Biochemist: The target is a heavy metal transport detoxification protein from Cyanobacteriota.

Target sequence: MAIQLKVPSIVCDGCADTITKAITELDSGAKVKVNVETKEVSTETSASESAVREAITAKGHTVE

Starting nanobody, numbered sequentially along the chain: QVQLQESGGGLVQAGGSLRLSCTYSGQISSIFAVGWFRQAPGKERETVATIYFFNGRTQYADAVKGRFTISRDNAKDTVYLEMNSLKPEDTAVYYCASDSWYSYYGDFDNWGQGTQVTVSS

A model of the two together, with the target as the first chain:
Amino acid sequence: MAIQLKVPSIVCDGCADTITKAITELDSGAKVKVNVETKEVSTETSASESAVREAITAKGHTVE
Amino acid sequence: QVQLQESGGGLVQAGGSLRLSCTYSGQISSIFAVGWFRQAPGKERETVATIYFFNGRTQYADAVKGRFTISRDNAKDTVYLEMNSLKPEDTAVYYCASDSWYSYYGDFDNWGQGTQVTVSS
Repeated sequence: MAIQLKVPSIVCDGCADTITKAITELDSGAKVKVNVETKEVSTETSASESAVREAITAKGHTVE
Repeated sequence: QVQLQESGGGLVQAGGSLRLSCTYSGQISSIFAVGWFRQAPGKERETVATIYFFNGRTQYADAVKGRFTISRDNAKDTVYLEMNSLKPEDTAVYYCASDSWYSYYGDFDNWGQGTQVTVSS
């Protein structure tokens, strides 16, 4: 499934690393693109959108 | 690595149509997006159109909306730019480029060599 989310709390590469790890911990086969400038997270994953949102918010990030 | 090769450029009269092809090969699974860009002499390179591989979404520069269409044919590993209602202002070298899943900035960092499009009045 293709999921795209806006994550306004992203400010640096470290945020991108944290979010990527959160999603790959949820689904080890996921592909993750984090655009630090646009604050967009895109993923190809078997996980649900609600699970992806929860994984990101559990790391302290805000999802719109 | 991903290799990109453009084709289909040429000379066309104003109001005419042309279809560009961008054939990609190599590590295709790393491709997040392919874009078409153009650069006219003495001008900065500008984005023309983008297609995102993971969801099929497309984006267009305002100057080409309604006239140009970007599309992908997975069976042929090719992205197309269909250009209709061409104007002399569309004269430029056209490039395809790819953006990778593994970069953080949406930087198109892998480029073809370009194909010339010339629109005569």

All structures and effects on binding here are predictions, not measurements.

In the first round, does S29R/D99I/W101D/Y105P leave binding unchanged?

Structural biologist: No, predicted binding drops sharply, so the start remains the baseline. There, binder Asp99 forms a salt bridge with target Lys33, while binder Trp101 lies against the target's strands, including Glu44. Losing that charge pair and putting an acid near Glu44 could both hurt, but the variant cannot be placed reliably, and no single change can be blamed.

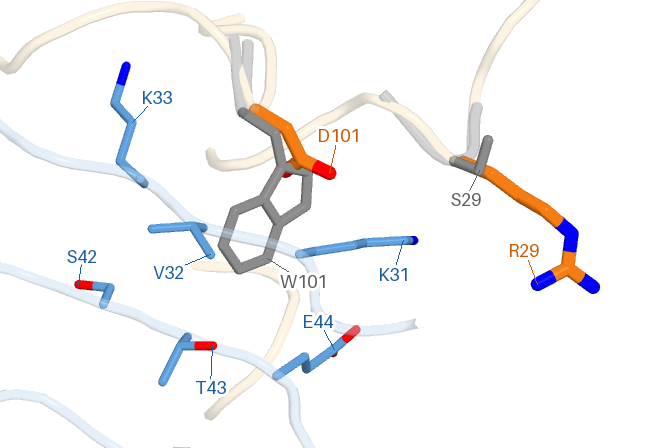
W101D and S29R overlaid on the baseline pose near target Lys31, Lys33 and Glu44, with old side chains gray, new ones orange and target residues blue. These views use one predicted model apiece and draw its polar contacts as dashes; the discussion ignores those that don't recur across predictions.

Biochemist: Evaluate Y105H: better binder, worse binder, or equivalent?

Structural biologist: A far better binder in the prediction, and the new baseline. Like the tyrosine, His105 hydrogen-bonds to target Asp13 and rests on loop residues Val36 and Glu37, but it adds a hydrogen bond to Glu37. The compact polar ring probably suits these two acids. Binder Tyr102 also gains contacts with target Thr20, Ala30 and Val32.

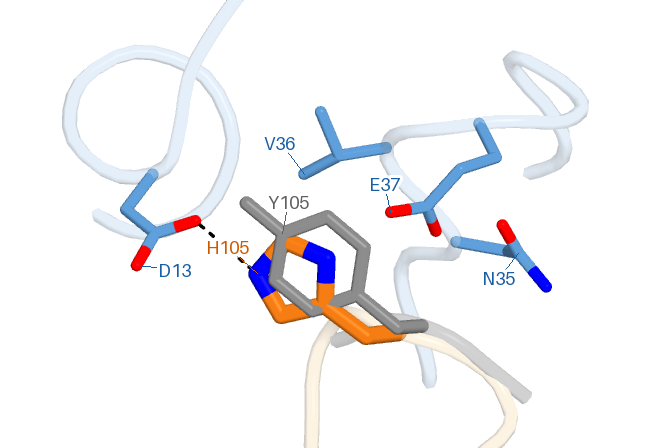
Y105H beside target Asp13, Val36 and Glu37.

Biochemist: Would N55E/R57K/Y102P/S103P hurt how this binder sticks?

Structural biologist: Yes, it's predicted to hurt badly, leaving no dependable binding arrangement. Binder Tyr102 and Ser103 normally make backbone hydrogen bonds with target Val32 and Lys33, which rigid prolines, lacking amide hydrogens, could disrupt. Binder Arg57's bond to target Gln4 is also at risk.

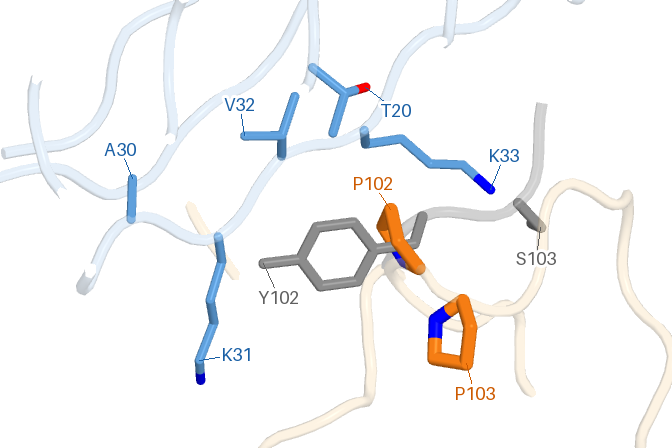
Y102P and S103P overlaid on the baseline pose near target Thr20, Val32 and Lys33.

Biochemist: Is Y102I/Y104P/H105Y/D107E a stronger binder than the baseline, or a weaker one?

Structural biologist: A weaker one, as modelled. Binder Tyr104 lies along the target helix, hydrogen-bonding to Asp17 and to the backbone of loop residue Val36. Proline trades all that for a backbone bond to target Lys33. Binder Ile102 finds no lasting contact, and Tyr105 lacks histidine's bonds to the acids, so the damage may be shared.

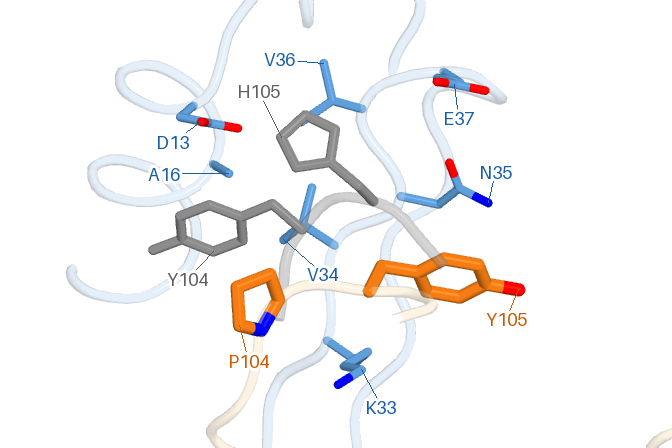
H105Y and Y104P near target Asp13, Lys33, Val36 and Glu37.

Biochemist: In which direction does W101Y push binding?

Structural biologist: Nowhere much in the prediction, so Trp101 stays. Tyrosine still covers target Lys31, Val32 and Lys33, exchanging packing against Thr43 and Glu44 for a hydrogen bond to Glu44. Binder Tyr102 loses its recently gained contacts, so gains and losses may cancel.

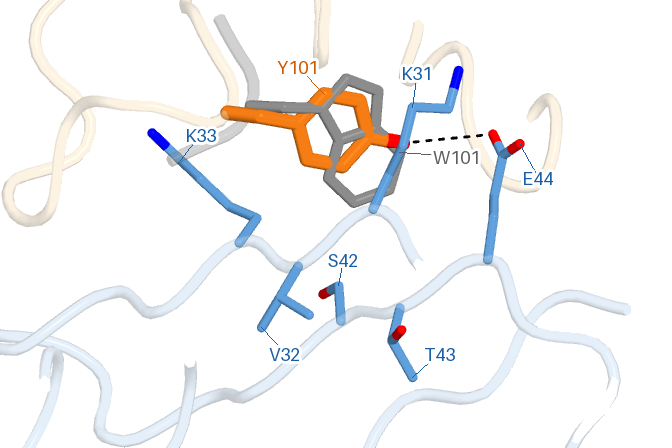
W101Y against target Lys31, Val32, Lys33 and Glu44.

Biochemist: Does F32I/D99E/S100G/Y102F reduce affinity?

Structural biologist: Yes, expected affinity falls steeply, and no trustworthy complex emerges. In the baseline, binder Phe32, Asp99 and Ser100 all engage target Lys33. Altering the packing, the acid's reach and backbone flexibility together may dismantle that lysine's niche.

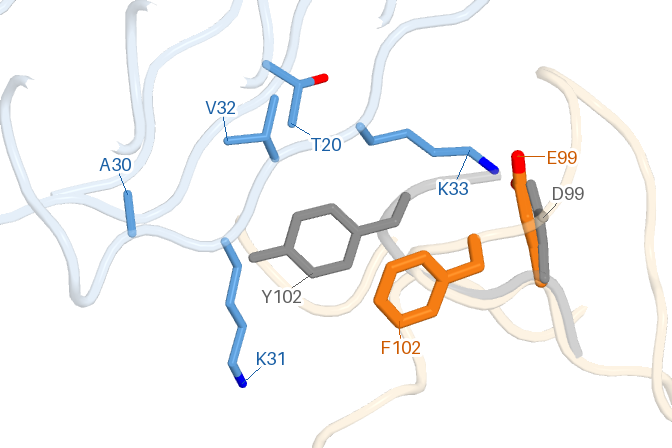
Y102F and D99E overlaid on the baseline pose near target Thr20, Val32 and Lys33.

Biochemist: Does F32Y/W101F/H105Y/D107E leave binding unchanged?

Structural biologist: No, computed binding goes far down. The changes look conservative, but they alter both binder rings that pack against target Lys33 and remove the helpful His105. With the variant's placement uncertain, the contacts cannot say which matters most.

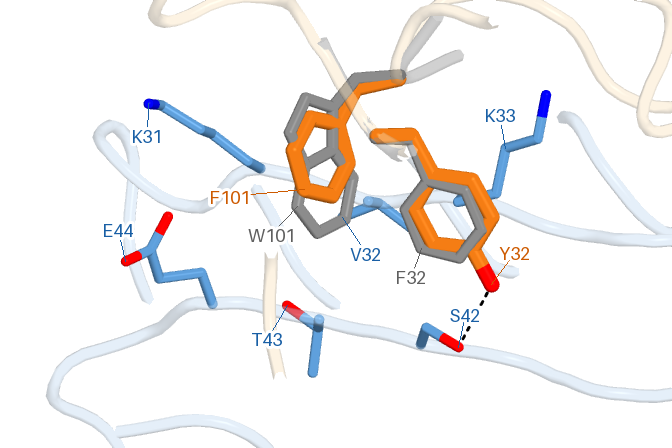
W101F and F32Y near target Lys31, Lys33 and Ser42.

Biochemist: Evaluate S103Y: better, worse, or equivalent?

Structural biologist: Worse, by prediction. The backbone bond to target Lys33 survives, but serine's side-chain bond to it disappears. Binder Phe54 and Tyr102 also lose packing against target Glu44 and Thr20, respectively. A small hydroxyl side chain seems to fit where a bulky ring unsettles the interface.

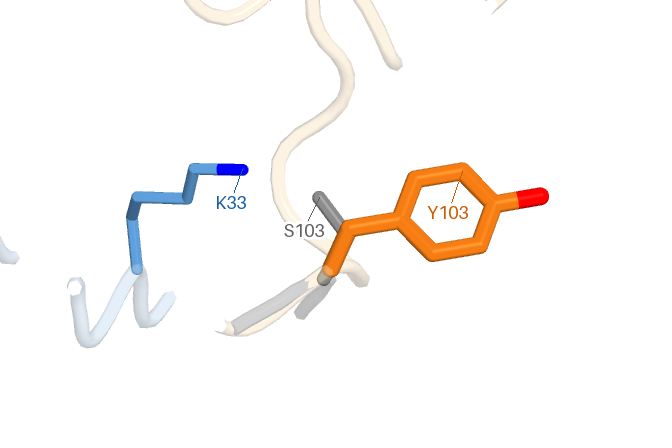
S103Y beside target Lys33.

Biochemist: Would S29G/F32L/S100K/H105Y hurt binding?

Structural biologist: Yes, it's predicted to hurt greatly. Binder Leu32 loses phenylalanine's contact with target Ser42, and binder Lys100 only grazes target Lys33, where like charges may repel. Binder Tyr105 lacks the hydrogen bonds to target Asp13 and Glu37. New bonds from binder Asp107 to target Lys33 and Asn35 apparently cannot compensate.

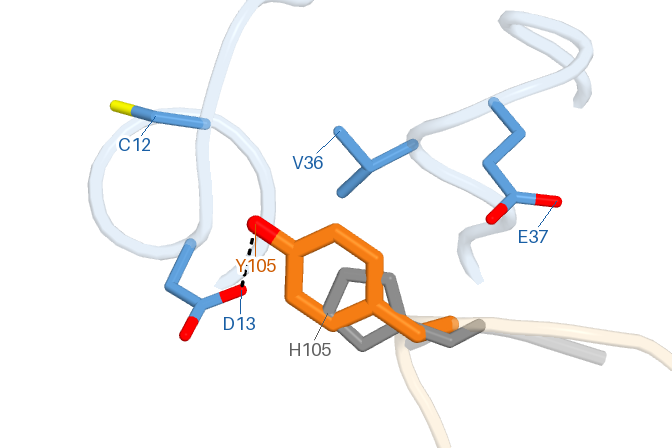
H105Y near target Asp13, Val36 and Glu37.

Biochemist: Which better describes S29D: stronger than the baseline, or weaker?

Structural biologist: Neither; it is expected to bind about equally and isn't kept. Both residues make a backbone hydrogen bond with target Lys31, which probably explains the tolerance. Added packing of binder His105 against target Asp13 brings no evident benefit.

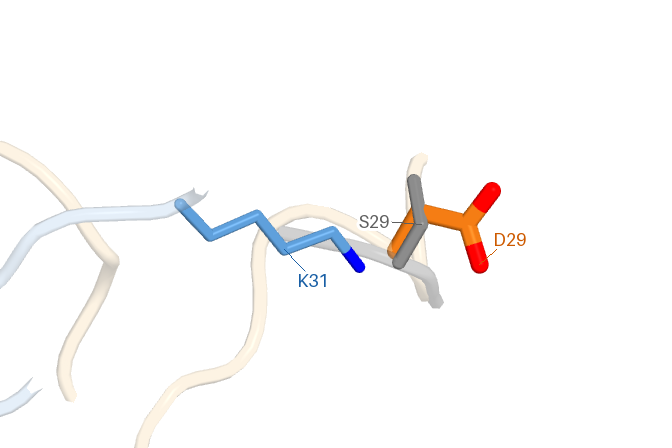
S29D beside target Lys31.

Biochemist: In which direction does Y104M push binding?

Structural biologist: Downward, as computed. Tyrosine packs against target Asp13, Ala16 and Asp17 and bonds to Asp17 and Val36, whereas methionine merely brushes that surface. Binder Tyr102 loses contacts too, suggesting that the ring and hydroxyl at 104 help anchor the binder's CDR3 loop.

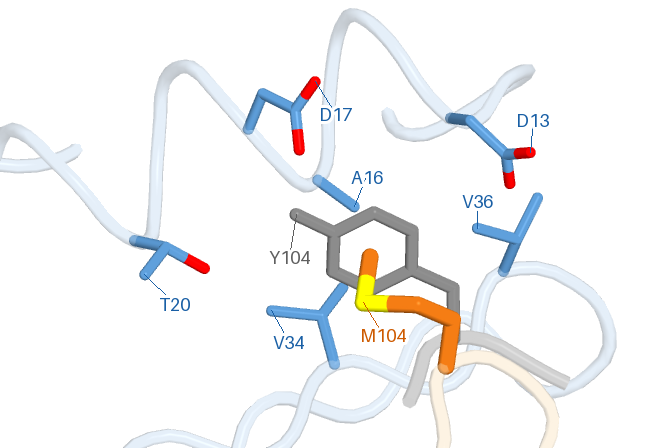
Y104M near target Asp13, Ala16, Asp17 and Val36.

Biochemist: Does S29Q reduce affinity?

Structural biologist: No, predicted affinity stays about level, and Ser29 remains. Glutamine keeps the backbone bond to target Lys31 and adds a side-chain one, perhaps worth little between two flexible groups competing with water.

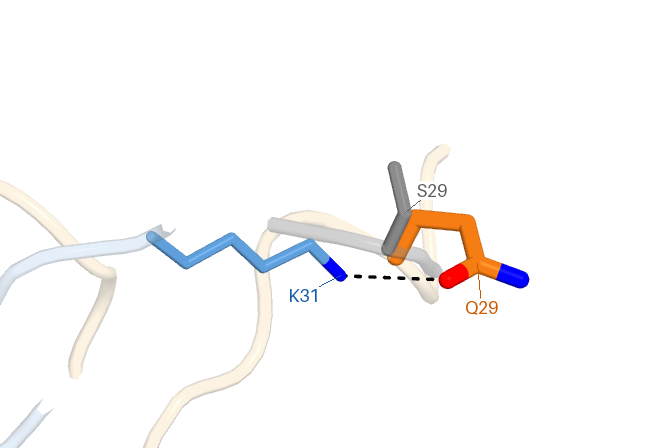
S29Q beside target Lys31.

Biochemist: Does F32L/Y102M/Y104E/G106F leave binding unchanged?

Structural biologist: No, modelled binding falls a long way, with no credible docking. Three contacting aromatic rings vanish, and binder Glu104 would face target Asp13 and Asp17. Repulsion is plausible, though inseparable from the other changes.

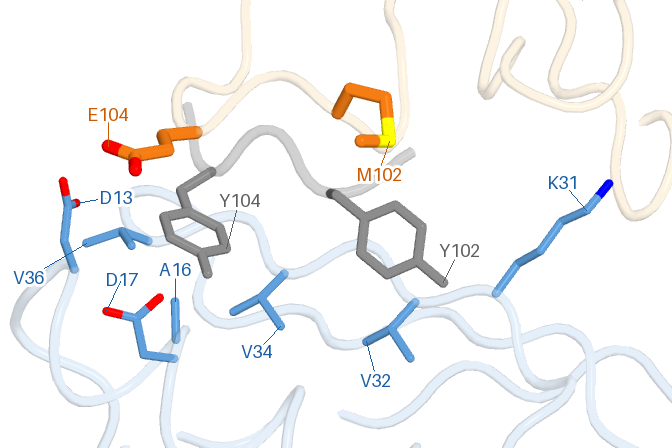
Y104E and Y102M overlaid on the baseline pose near target Asp13, Asp17 and Val32.

Biochemist: Evaluate F32H: better, worse, or equivalent?

Structural biologist: Far worse in the prediction, and the binder no longer settles convincingly on the target. Its Phe32, in CDR1, packs against target Lys33 and Ser42. I infer that the lysine's hydrocarbon stem favors a nonpolar ring over the smaller, polar histidine.

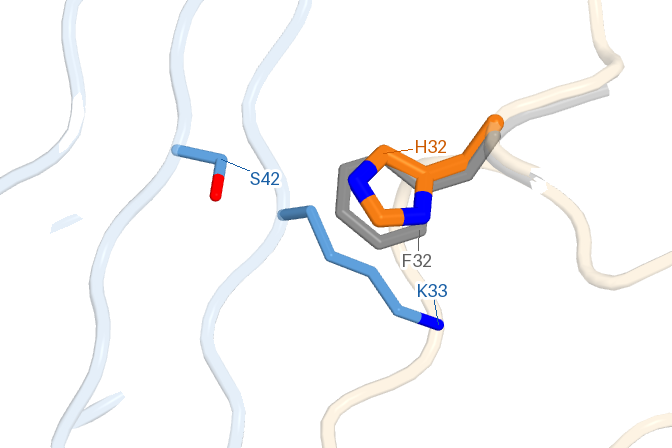
F32H beside target Lys33 and Ser42.

Biochemist: Would S29D/D99N/G106S/D107E hurt how the binder sticks?

Structural biologist: No, it's predicted to help, and it becomes the baseline. Where glycine hardly reaches the target loop, binder Ser106 hydrogen-bonds with target Asn35 and Glu37. Binder Asn99 replaces the salt bridge to target Lys33 with a hydrogen bond, and binder His105 gains a backbone bond to that lysine. Elsewhere in the binder, Asp29 keeps its backbone bond, Glu107 has no stable partner, and Tyr102 loses contacts. Ser106 is a plausible contributor, but no variant isolates it.

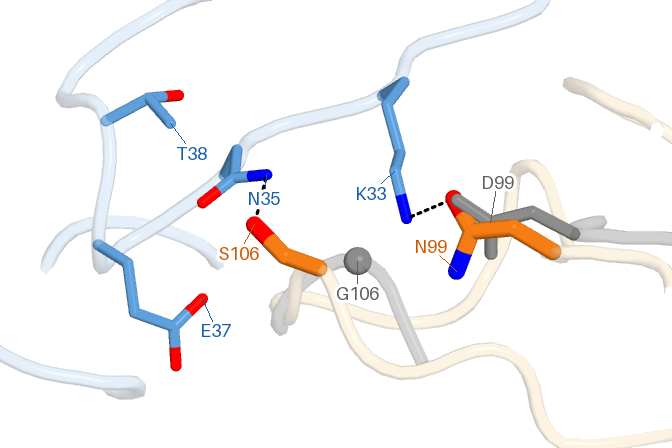
G106S and D99N near target Lys33, Asn35 and Glu37.

Biochemist: On this baseline, does W101Y give a stronger binder or a weaker one?

Structural biologist: A stronger one, as predicted, and it is kept. Tyrosine retains packing against target Lys31, Val32 and Lys33 while giving up Thr43 and Glu44, and binder Asp29 now forms a salt bridge with target Lys31. Ser29 cannot make that bridge, which may be why the same change is neutral in the earlier round.

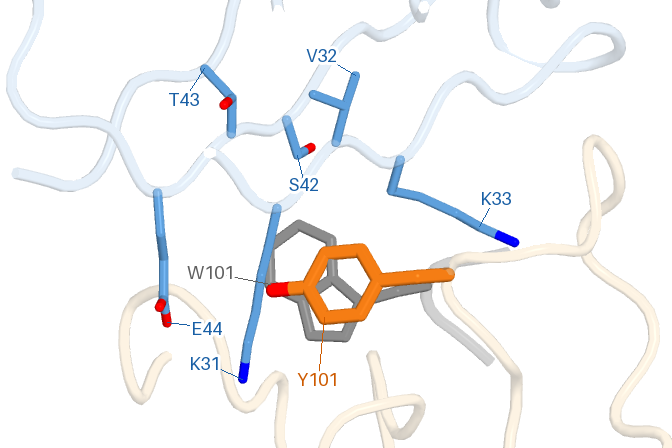
W101Y against target Lys31, Val32 and Lys33.

Biochemist: Which design is best overall?

Structural biologist: This one, carrying S29D/D99N/W101Y/Y105H/G106S/D107E. It is predicted to bind far better than the start, with a confidently modelled interface.

Final sequence: QVQLQESGGGLVQAGGSLRLSCTYSGQIDSIFAVGWFRQAPGKERETVATIYFFNGRTQYADAVKGRFTISRDNAKDTVYLEMNSLKPEDTAVYYCASNSYYSYHSEFDNWGQGTQVTVSS

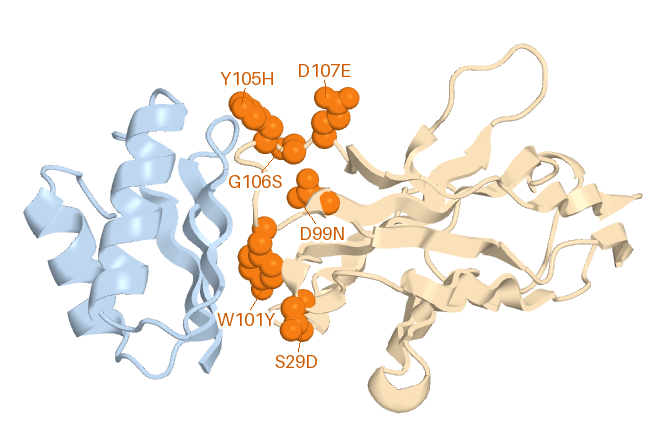
The whole final complex, with the target pale blue, the binder pale orange and side chains that differ from the start as orange spheres.

Biochemist: What does this target want from a binder?

Structural biologist: The predictions favor surrounding target Lys33 with packing from binder Phe32 and Tyr101 and hydrogen bonds from Asn99, Ser100 and a small Ser103. A salt bridge there appears dispensable. They also favor binder Tyr104 against the target helix, His105 between target Asp13 and Glu37, and probably a small polar residue at binder position 106. Binder Phe54 covers the target's strands around Gln4 and Ser42, though it is never varied. Binder position 29 tolerates several polar residues, with aspartate able to pair with target Lys31 alongside binder Tyr101.

In the binder, the predictions disfavor histidine at 32, bulk at 103, losing tyrosine at 104 and returning to tyrosine at 105. Prolines across 102 to 105 and acids at 101 or 104 also look risky, although that evidence comes only from combined changes.